Designing a minibinder for an Acinetobacter spore coat protein U domain

The target, a spore coat protein U domain-containing protein from Acinetobacter: MKSLIFVSTVCLSTMSFAAPSYCELGRVSESHMRLANYYNSQAASSFSVNCSNKYRIRFNSRNLQDSSGNSFVNNGMVKLKTRMTVSGAMENIWNVPTEQGAGRNDYVVAVRLVERVTSTTPAGKYKDTVFVNMVF

The starting binder, 88 residues long: QEEEEEEGGVKRFSKGKRGRFMLEYQLEVPDNDSLTEEDLEKIFEQRLKAAELIAKGGGEYIESPEEVKENMRKWIEEHRKRAAEKKQ

Modelled complex:
């Protein structure tokens, strides 16, 4: 008589670990950019965003003048014109929420002095602040 | 959720949350020798990095590394001359 082999179908635990939804901001290369005060001087910062799903990103600044990134640095009421650009994973567009695909997206924010500093330009520190907002 | 505005570090947030951070940029118009040698070196270094980043990302205007070096050397020399004249 042949032995009966009891084949127990062991359902392996089907607890699948679904990957959690996440959105991760990488290292920002320069949080405090400094422009030299010669005409067309530039500064830039880079960062990456890695999200498991689509997200929206919006670039704004304290002194933003239009959606093309025209802005200024100021010291009180005194202004020096700047031009801000976003490049990499998106076109240059400012204060417009922009959809981005899942995965890693790399961004460069550049600022350029587009007004000449002269002997009559008051001494001091002229500032602007870029705000980056993401909704996931 | 707290502390979602962290600069310079890796930051992670869950779905339904907002992430945000700031980039400050500034220009100093010096009142004679207001910039130290350390300041000048940092500005020069940042300019070289900027040229590299902008070239990678593409931009409307790209100051080449050679142009950066030339413009920064001239600017630093002018600052040093003003600083030396003030001490006389």

The site is mostly β-strand. The binder's third strand lies between target segments around Met33 and Val130, its second pairs with target Cys23 and Leu25, and its helices cover target residues near Tyr38 and Ala44. Every structure here, and every gain, loss or tie, is computed rather than measured. Each trial modifies the working design, the best so far. Residues belong to the binder unless marked as the target's.

Q: What do Phe21 to Ile, Leu23 to Met, Glu60 to Trp and Trp75 to Tyr do in trial 1?

A: The design ranks worse. On the third strand, Met23 stays in hydrophobic surroundings, but the smaller Ile21 loses target Leu25. Helical Tyr75 gives up the tryptophan's hold on target Ala36, Asn37 and Tyr38, while Trp60 adds little. Lost packing may be responsible.

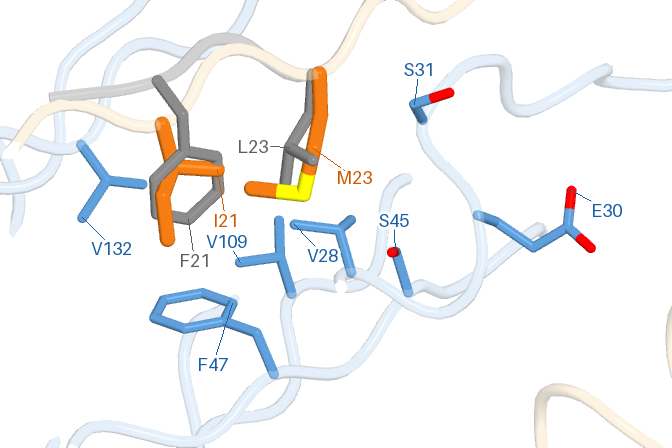
Leu23 to Met and Phe21 to Ile near target Val28, Phe47 and Val132, with old side chains gray, new ones orange and target residues blue. The close-ups each come from a single predicted structure, whose polar contacts are dashed; the text counts only contacts that most of the models share.

Q: Trial 2 combines Val10 to Thr, Ser14 to Thr, Arg20 to Gln and Leu23 to Phe. What happens?

A: Binding is predicted to improve, and all four changes enter the working design. Phe23 trades target Val109 for Val28, Phe47 and Val132, plausibly filling this hydrophobic groove better. Gln20 still touches target Asn133, and the threonines make little contact. No change is tested alone.

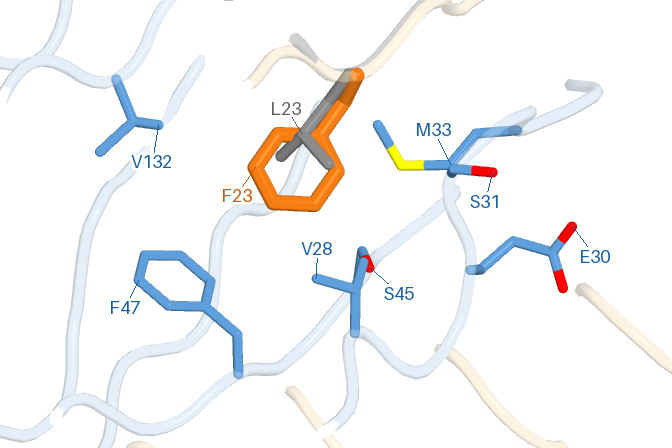
Leu23 to Phe among target Val28, Met33, Phe47 and Val132.

Q: How does trial 3 fare, with Arg18 to Asn, Gln26 to Leu, Arg47 to Asp and Tyr61 to Glu?

A: It brings a large predicted loss. Leu26 preserves strand pairing, and Asp47 exchanges contact with target Gln42 for a hydrogen bond to target Tyr38. Glu61 abandons the tyrosine's contacts with target Asn40, Gln42 and Arg112, a likely cost.

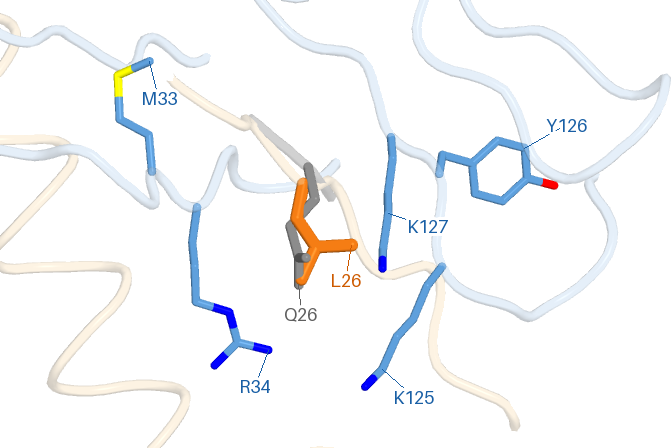
Gln26 to Leu beside target Met33, Lys125 and Lys127.

Q: What follows from Thr10 to Asn, Lys11 to Leu, Phe23 to Tyr and Tyr61 to Ala in trial 4?

A: The changes are expected to reduce affinity. Leu11 gains target Leu25, but Tyr23 retains only target Val28, perhaps because its hydroxyl suits the oily groove poorly. Ala61 also loses the loop's contacts.

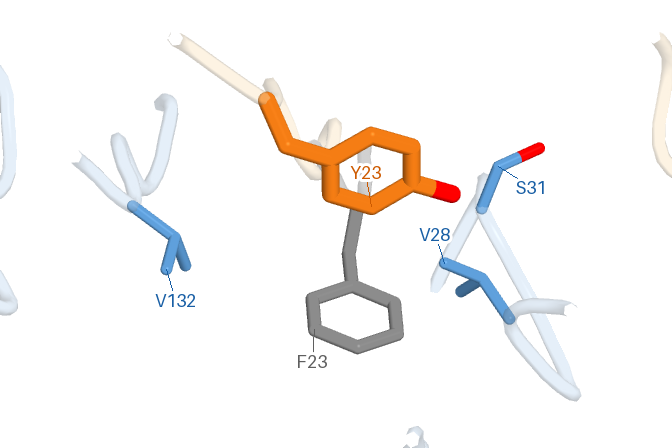
Phe23 to Tyr near target Val28, Ser31 and Val132, with the old binder overlaid.

Q: Trial 5 changes Met22 to Leu and Ala50 to Ser. What is the effect?

A: The pair is predicted to strengthen binding and joins the working design. Ser50, on the first helix, adds a hydrogen bond to the target Ala44 backbone. Leu22 touches target Phe131 and Asn133, where methionine touched Thr129 and Phe131. The third strand slides by two residues, so Phe21 pairs with target Met134 instead of Val132. Either change could drive this new register.

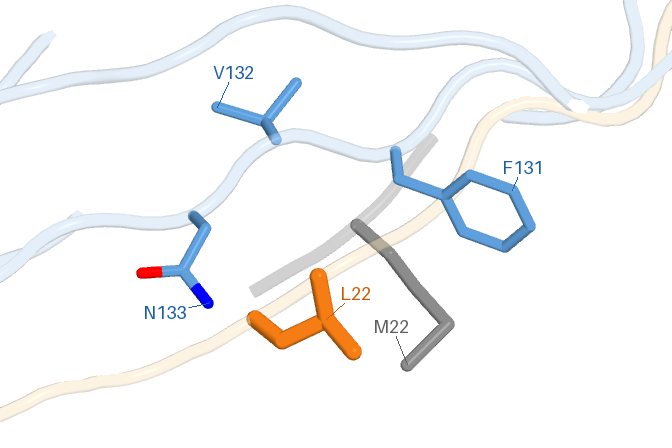
Met22 to Leu beside target Phe131 and Asn133, with the old binder overlaid.

Q: What about Leu27 to Tyr and Gly58 to Leu in trial 6?

A: This version ranks worse. Tyr27 reaches deeper, hydrogen bonding to target Thr82 and Asp128, and Leu58 meets target Ser87. However, Tyr25 loses its bond to target Ser45 and contact with target Val132, so the added bulk may disturb neighbouring packing.

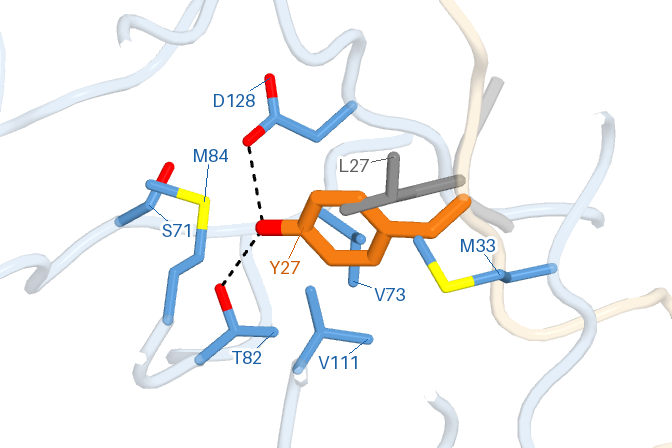
Leu27 to Tyr among target Val73, Thr82, Met84 and Asp128.

Q: Trial 7 brings Arg12 to Trp, Phe23 to Ile, Glu24 to Asn and Glu28 to Gln. With what result?

A: They are predicted to impair binding. Trp12 loses the salt bridge to target Glu24, Ile23 leaves target Phe47, and Gln28 leaves target His32 and Arg34. Asn24 pairs with target Ser31 and Met33 as the strand returns to its starting register.

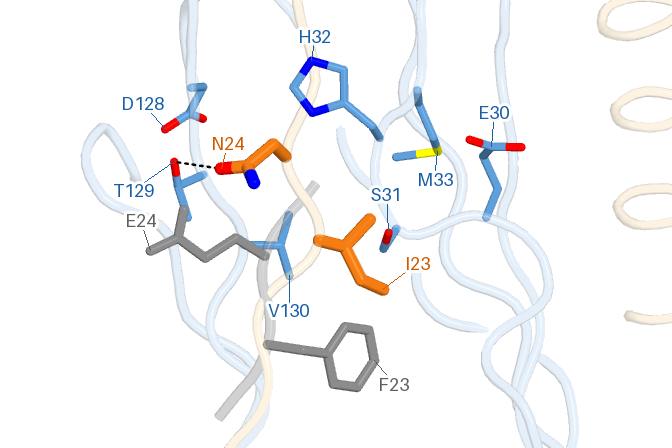
Phe23 to Ile and Glu24 to Asn near target Ser31, Met33 and Val130, with the old binder overlaid.

Q: How do Glu6 to Leu, Arg12 to His, Asp39 to Thr and Arg47 to Glu perform in trial 8?

A: The design ranks far worse. His12 and Thr39 forfeit salt bridges to target Glu24 and Arg34 respectively, and the pose shifts. These losses may outweigh Leu6 reaching target Leu25 and Glu47 bonding to the target Ala36 backbone.

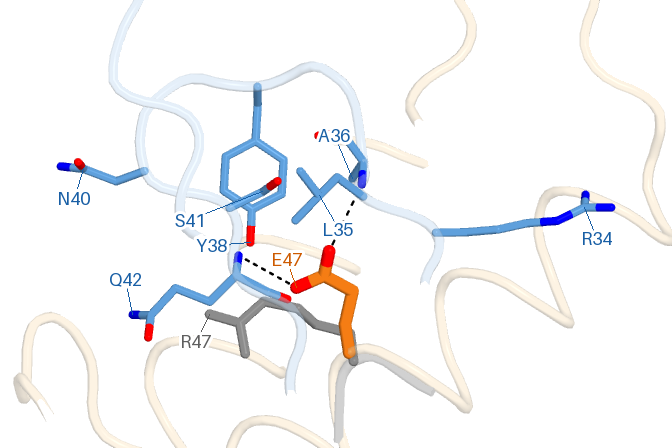
Arg47 to Glu near target Ala36 and Gln42.

Q: What comes of Glu24 to Asn and Ser50 to Trp in trial 9?

A: A predicted loss. Asn24 keeps the same partners, and Trp50 extends to target Glu30, Met33 and Arg34. Yet Leu22 loses target Phe131 and Tyr25 loses target Val132, suggesting that the large ring crowds the strand.

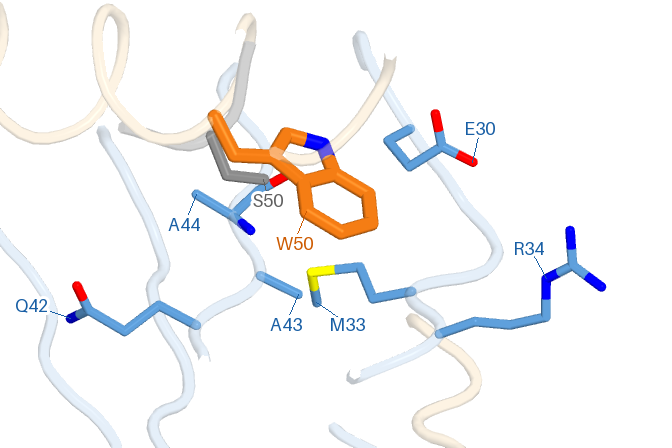
Ser50 to Trp among target Glu30, Met33, Arg34 and Ala44.

Q: Trial 10 tries Phe23 to Leu, Glu24 to Trp, Val29 to Glu and Trp75 to Leu. How does it rank?

A: Far worse. The register slips back, taking Leu23 away from target Phe47 and bringing Trp24 against target His32. Charged Glu29 loses valine's contacts with target Leu35 and Asn37, while Leu75 retains only target Tyr38 and cannot donate the indole's hydrogen bond.

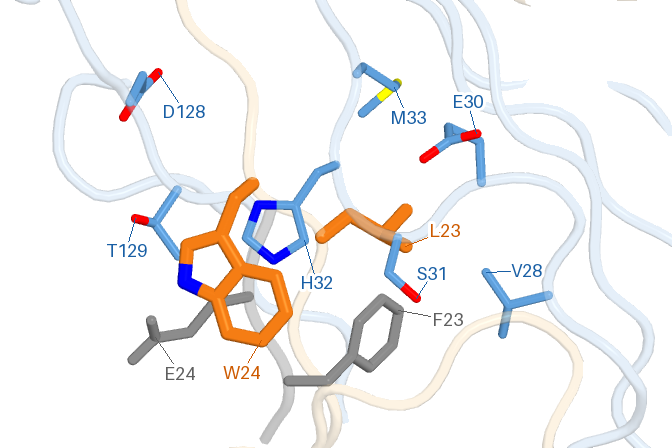
Phe23 to Leu and Glu24 to Trp near target His32 and Met33, with the old binder overlaid.

Q: What do Phe13 to Ile and Gly59 to Phe do in trial 11?

A: They are predicted to weaken binding. Ile13 keeps target Cys23 and Phe136. Phe59 gains target Thr85, Ser87, Val108 and Ala110, but nearby Gly57 loses its bond to target Gly88, and Asp39 loses its salt bridge. The loop may need glycine's flexibility.

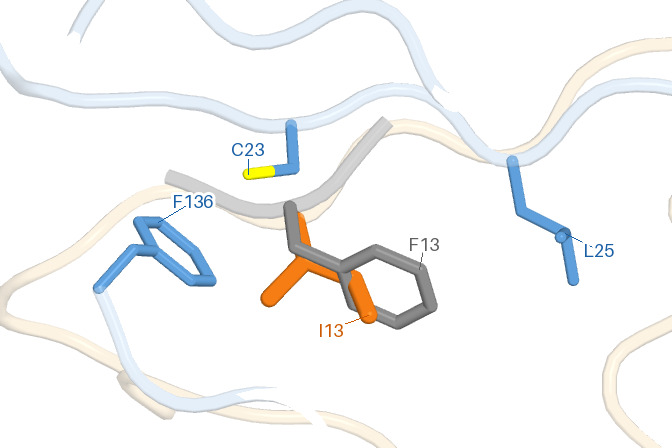
Phe13 to Ile beside target Cys23, Leu25 and Phe136.

Q: And Gln20 to Gly with Tyr25 to Thr, in trial 12?

A: Expected affinity falls sharply. Gly20 loses target Val135, and the strand slips back. Tyrosine spanned target Val28, Met33, Val109 and Val132 while bonding to target Ser45. Thr25, now beside target Leu35 and Val111, is probably too small to replace that anchor.

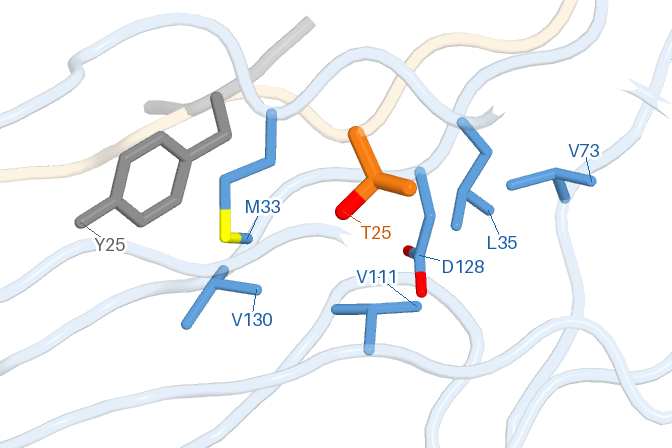
Tyr25 to Thr near target Leu35, Val73 and Val111, with the old binder overlaid.

Q: Trial 13 pairs Phe13 to Ile with Lys49 to Arg. What happens?

A: The ranking is about level, and the working design stands. Ile13 again keeps its partners, while Arg49 adds a salt bridge to target Glu30. Unless these effects cancel, isoleucine is tolerated, which points toward Phe59 as the problem in trial 11.

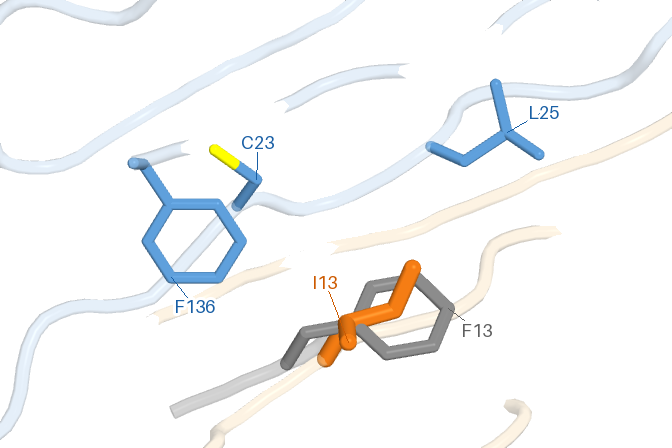
Phe13 to Ile near target Cys23 and Phe136.

Q: What results from Lys17 to Glu and Asn71 to Lys in trial 14?

A: The design ranks worse. Glu17 only grazes the target, and Lys71 keeps target Tyr38. The register reverts and Lys15 loses target Ser21, though the changed residues' contacts do not explain why.

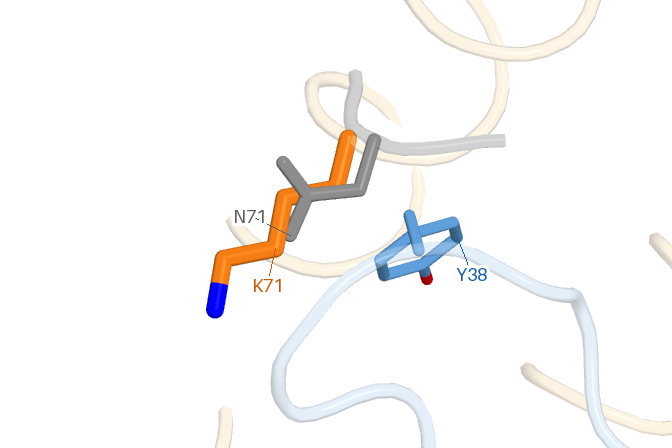
Asn71 to Lys beside target Tyr38.

Q: How do Ser50 to Leu and Leu53 to Ile fare in trial 15?

A: They produce a large predicted loss, with no reliable pose to inspect. The original residues sit against the target strand from Ala43 to Ser46. Leucine removes serine's hydroxyl, and β-branched isoleucine may suit the helix poorly, but both explanations are tentative.

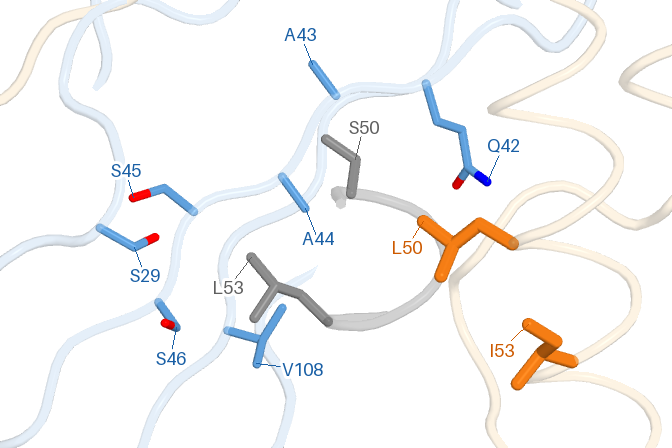
Ser50 to Leu and Leu53 to Ile near target Ala43, Ala44 and Ser46, laid onto the earlier pose.

Q: Trial 16 makes Lys11 to Glu, Glu24 to Asn, Val29 to Tyr and Gln46 to Val. What follows?

A: Binding is predicted to weaken greatly. Glu11 loses pairing with target Leu25, and Val46 cannot make glutamine's bonds to the backbone of target His32 and Arg34. The register reverts, placing Asn24 by target Ser31 and Tyr29 by target Val117.

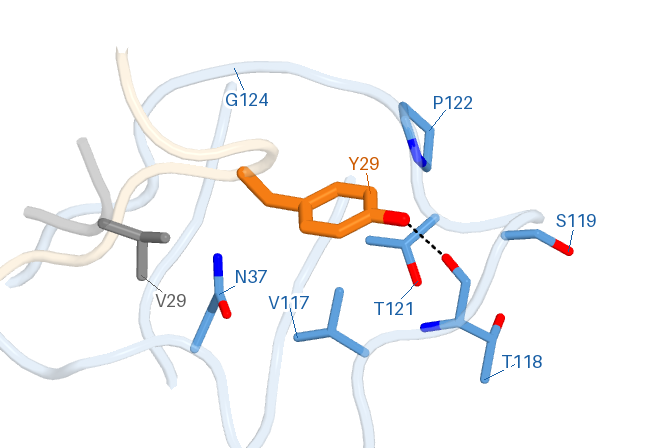
Val29 to Tyr near target Val117, Thr118 and Thr121, with the old binder overlaid.

Q: What is the effect of Phe21 to His and Asp31 to Tyr in trial 17?

A: The variant ranks far worse. His21 loses target Leu25, Met134 and Phe136, probably being too polar for that patch. In the shifted pose, Tyr31 merely exchanges target Gly124 for Ala123.

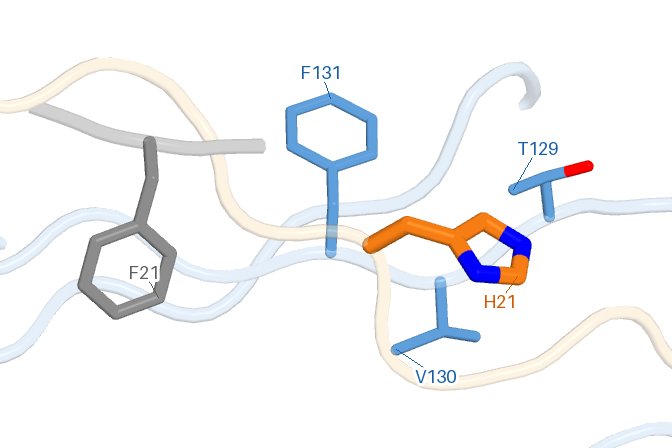
Phe21 to His near target Thr129, Val130 and Phe131, with the old binder overlaid.

Q: What do Phe21 to Met, Gln26 to Ile, Glu63 to Gly and Trp75 to Tyr do in trial 18?

A: They are expected to reduce affinity greatly. Met21 leaves target Met134 and Phe136 as the strand slips back. Ile26 loses the hydrogen bond to target Thr129, Tyr75 loses the one to target Asn37, and Gly63 makes no lasting contact.

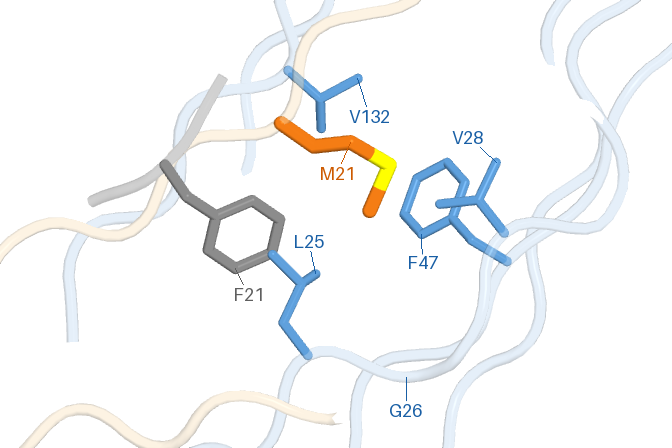
Phe21 to Met near target Leu25, Val28 and Phe47, with the old binder overlaid.

The best design is that of trial 5, which ranks far better than the start and has a confidently predicted interface. It carries Val10 to Thr, Ser14 to Thr, Arg20 to Gln, Met22 to Leu, Leu23 to Phe and Ala50 to Ser.

Its sequence: QEEEEEEGGTKRFTKGKRGQFLFEYQLEVPDNDSLTEEDLEKIFEQRLKSAELIAKGGGEYIESPEEVKENMRKWIEEHRKRAAEKKQ

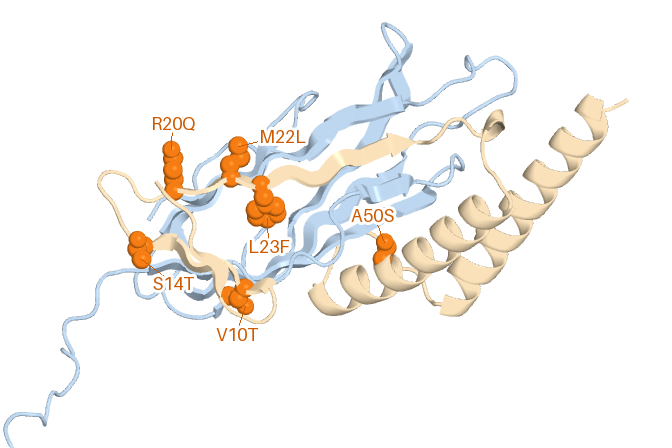
The final complex, with the target pale blue, the binder pale orange and changed side chains as orange spheres.

The predictions favor a third strand paired along both edges, with Phe21 opposite target Met134. Phe21, Phe23 and Tyr25 supply aromatic bulk to the groove, followed by the smaller aliphatic Leu27 and Val29. Around this core, they favor Arg12 and Asp39 for salt bridges, Gln46 and a small Ser50 for bonds to the target backbone, Tyr61 against target Gln42, and Trp75 beside target Asn37 and Tyr38.

Because changes came in groups, individual preferences remain inferences. The predictions argue against shrinking the aromatic anchors, adding polarity at 21 or 23, removing the salt bridges, or adding bulk at 27, 50, 58 and 59, where extra contacts bring no predicted gain.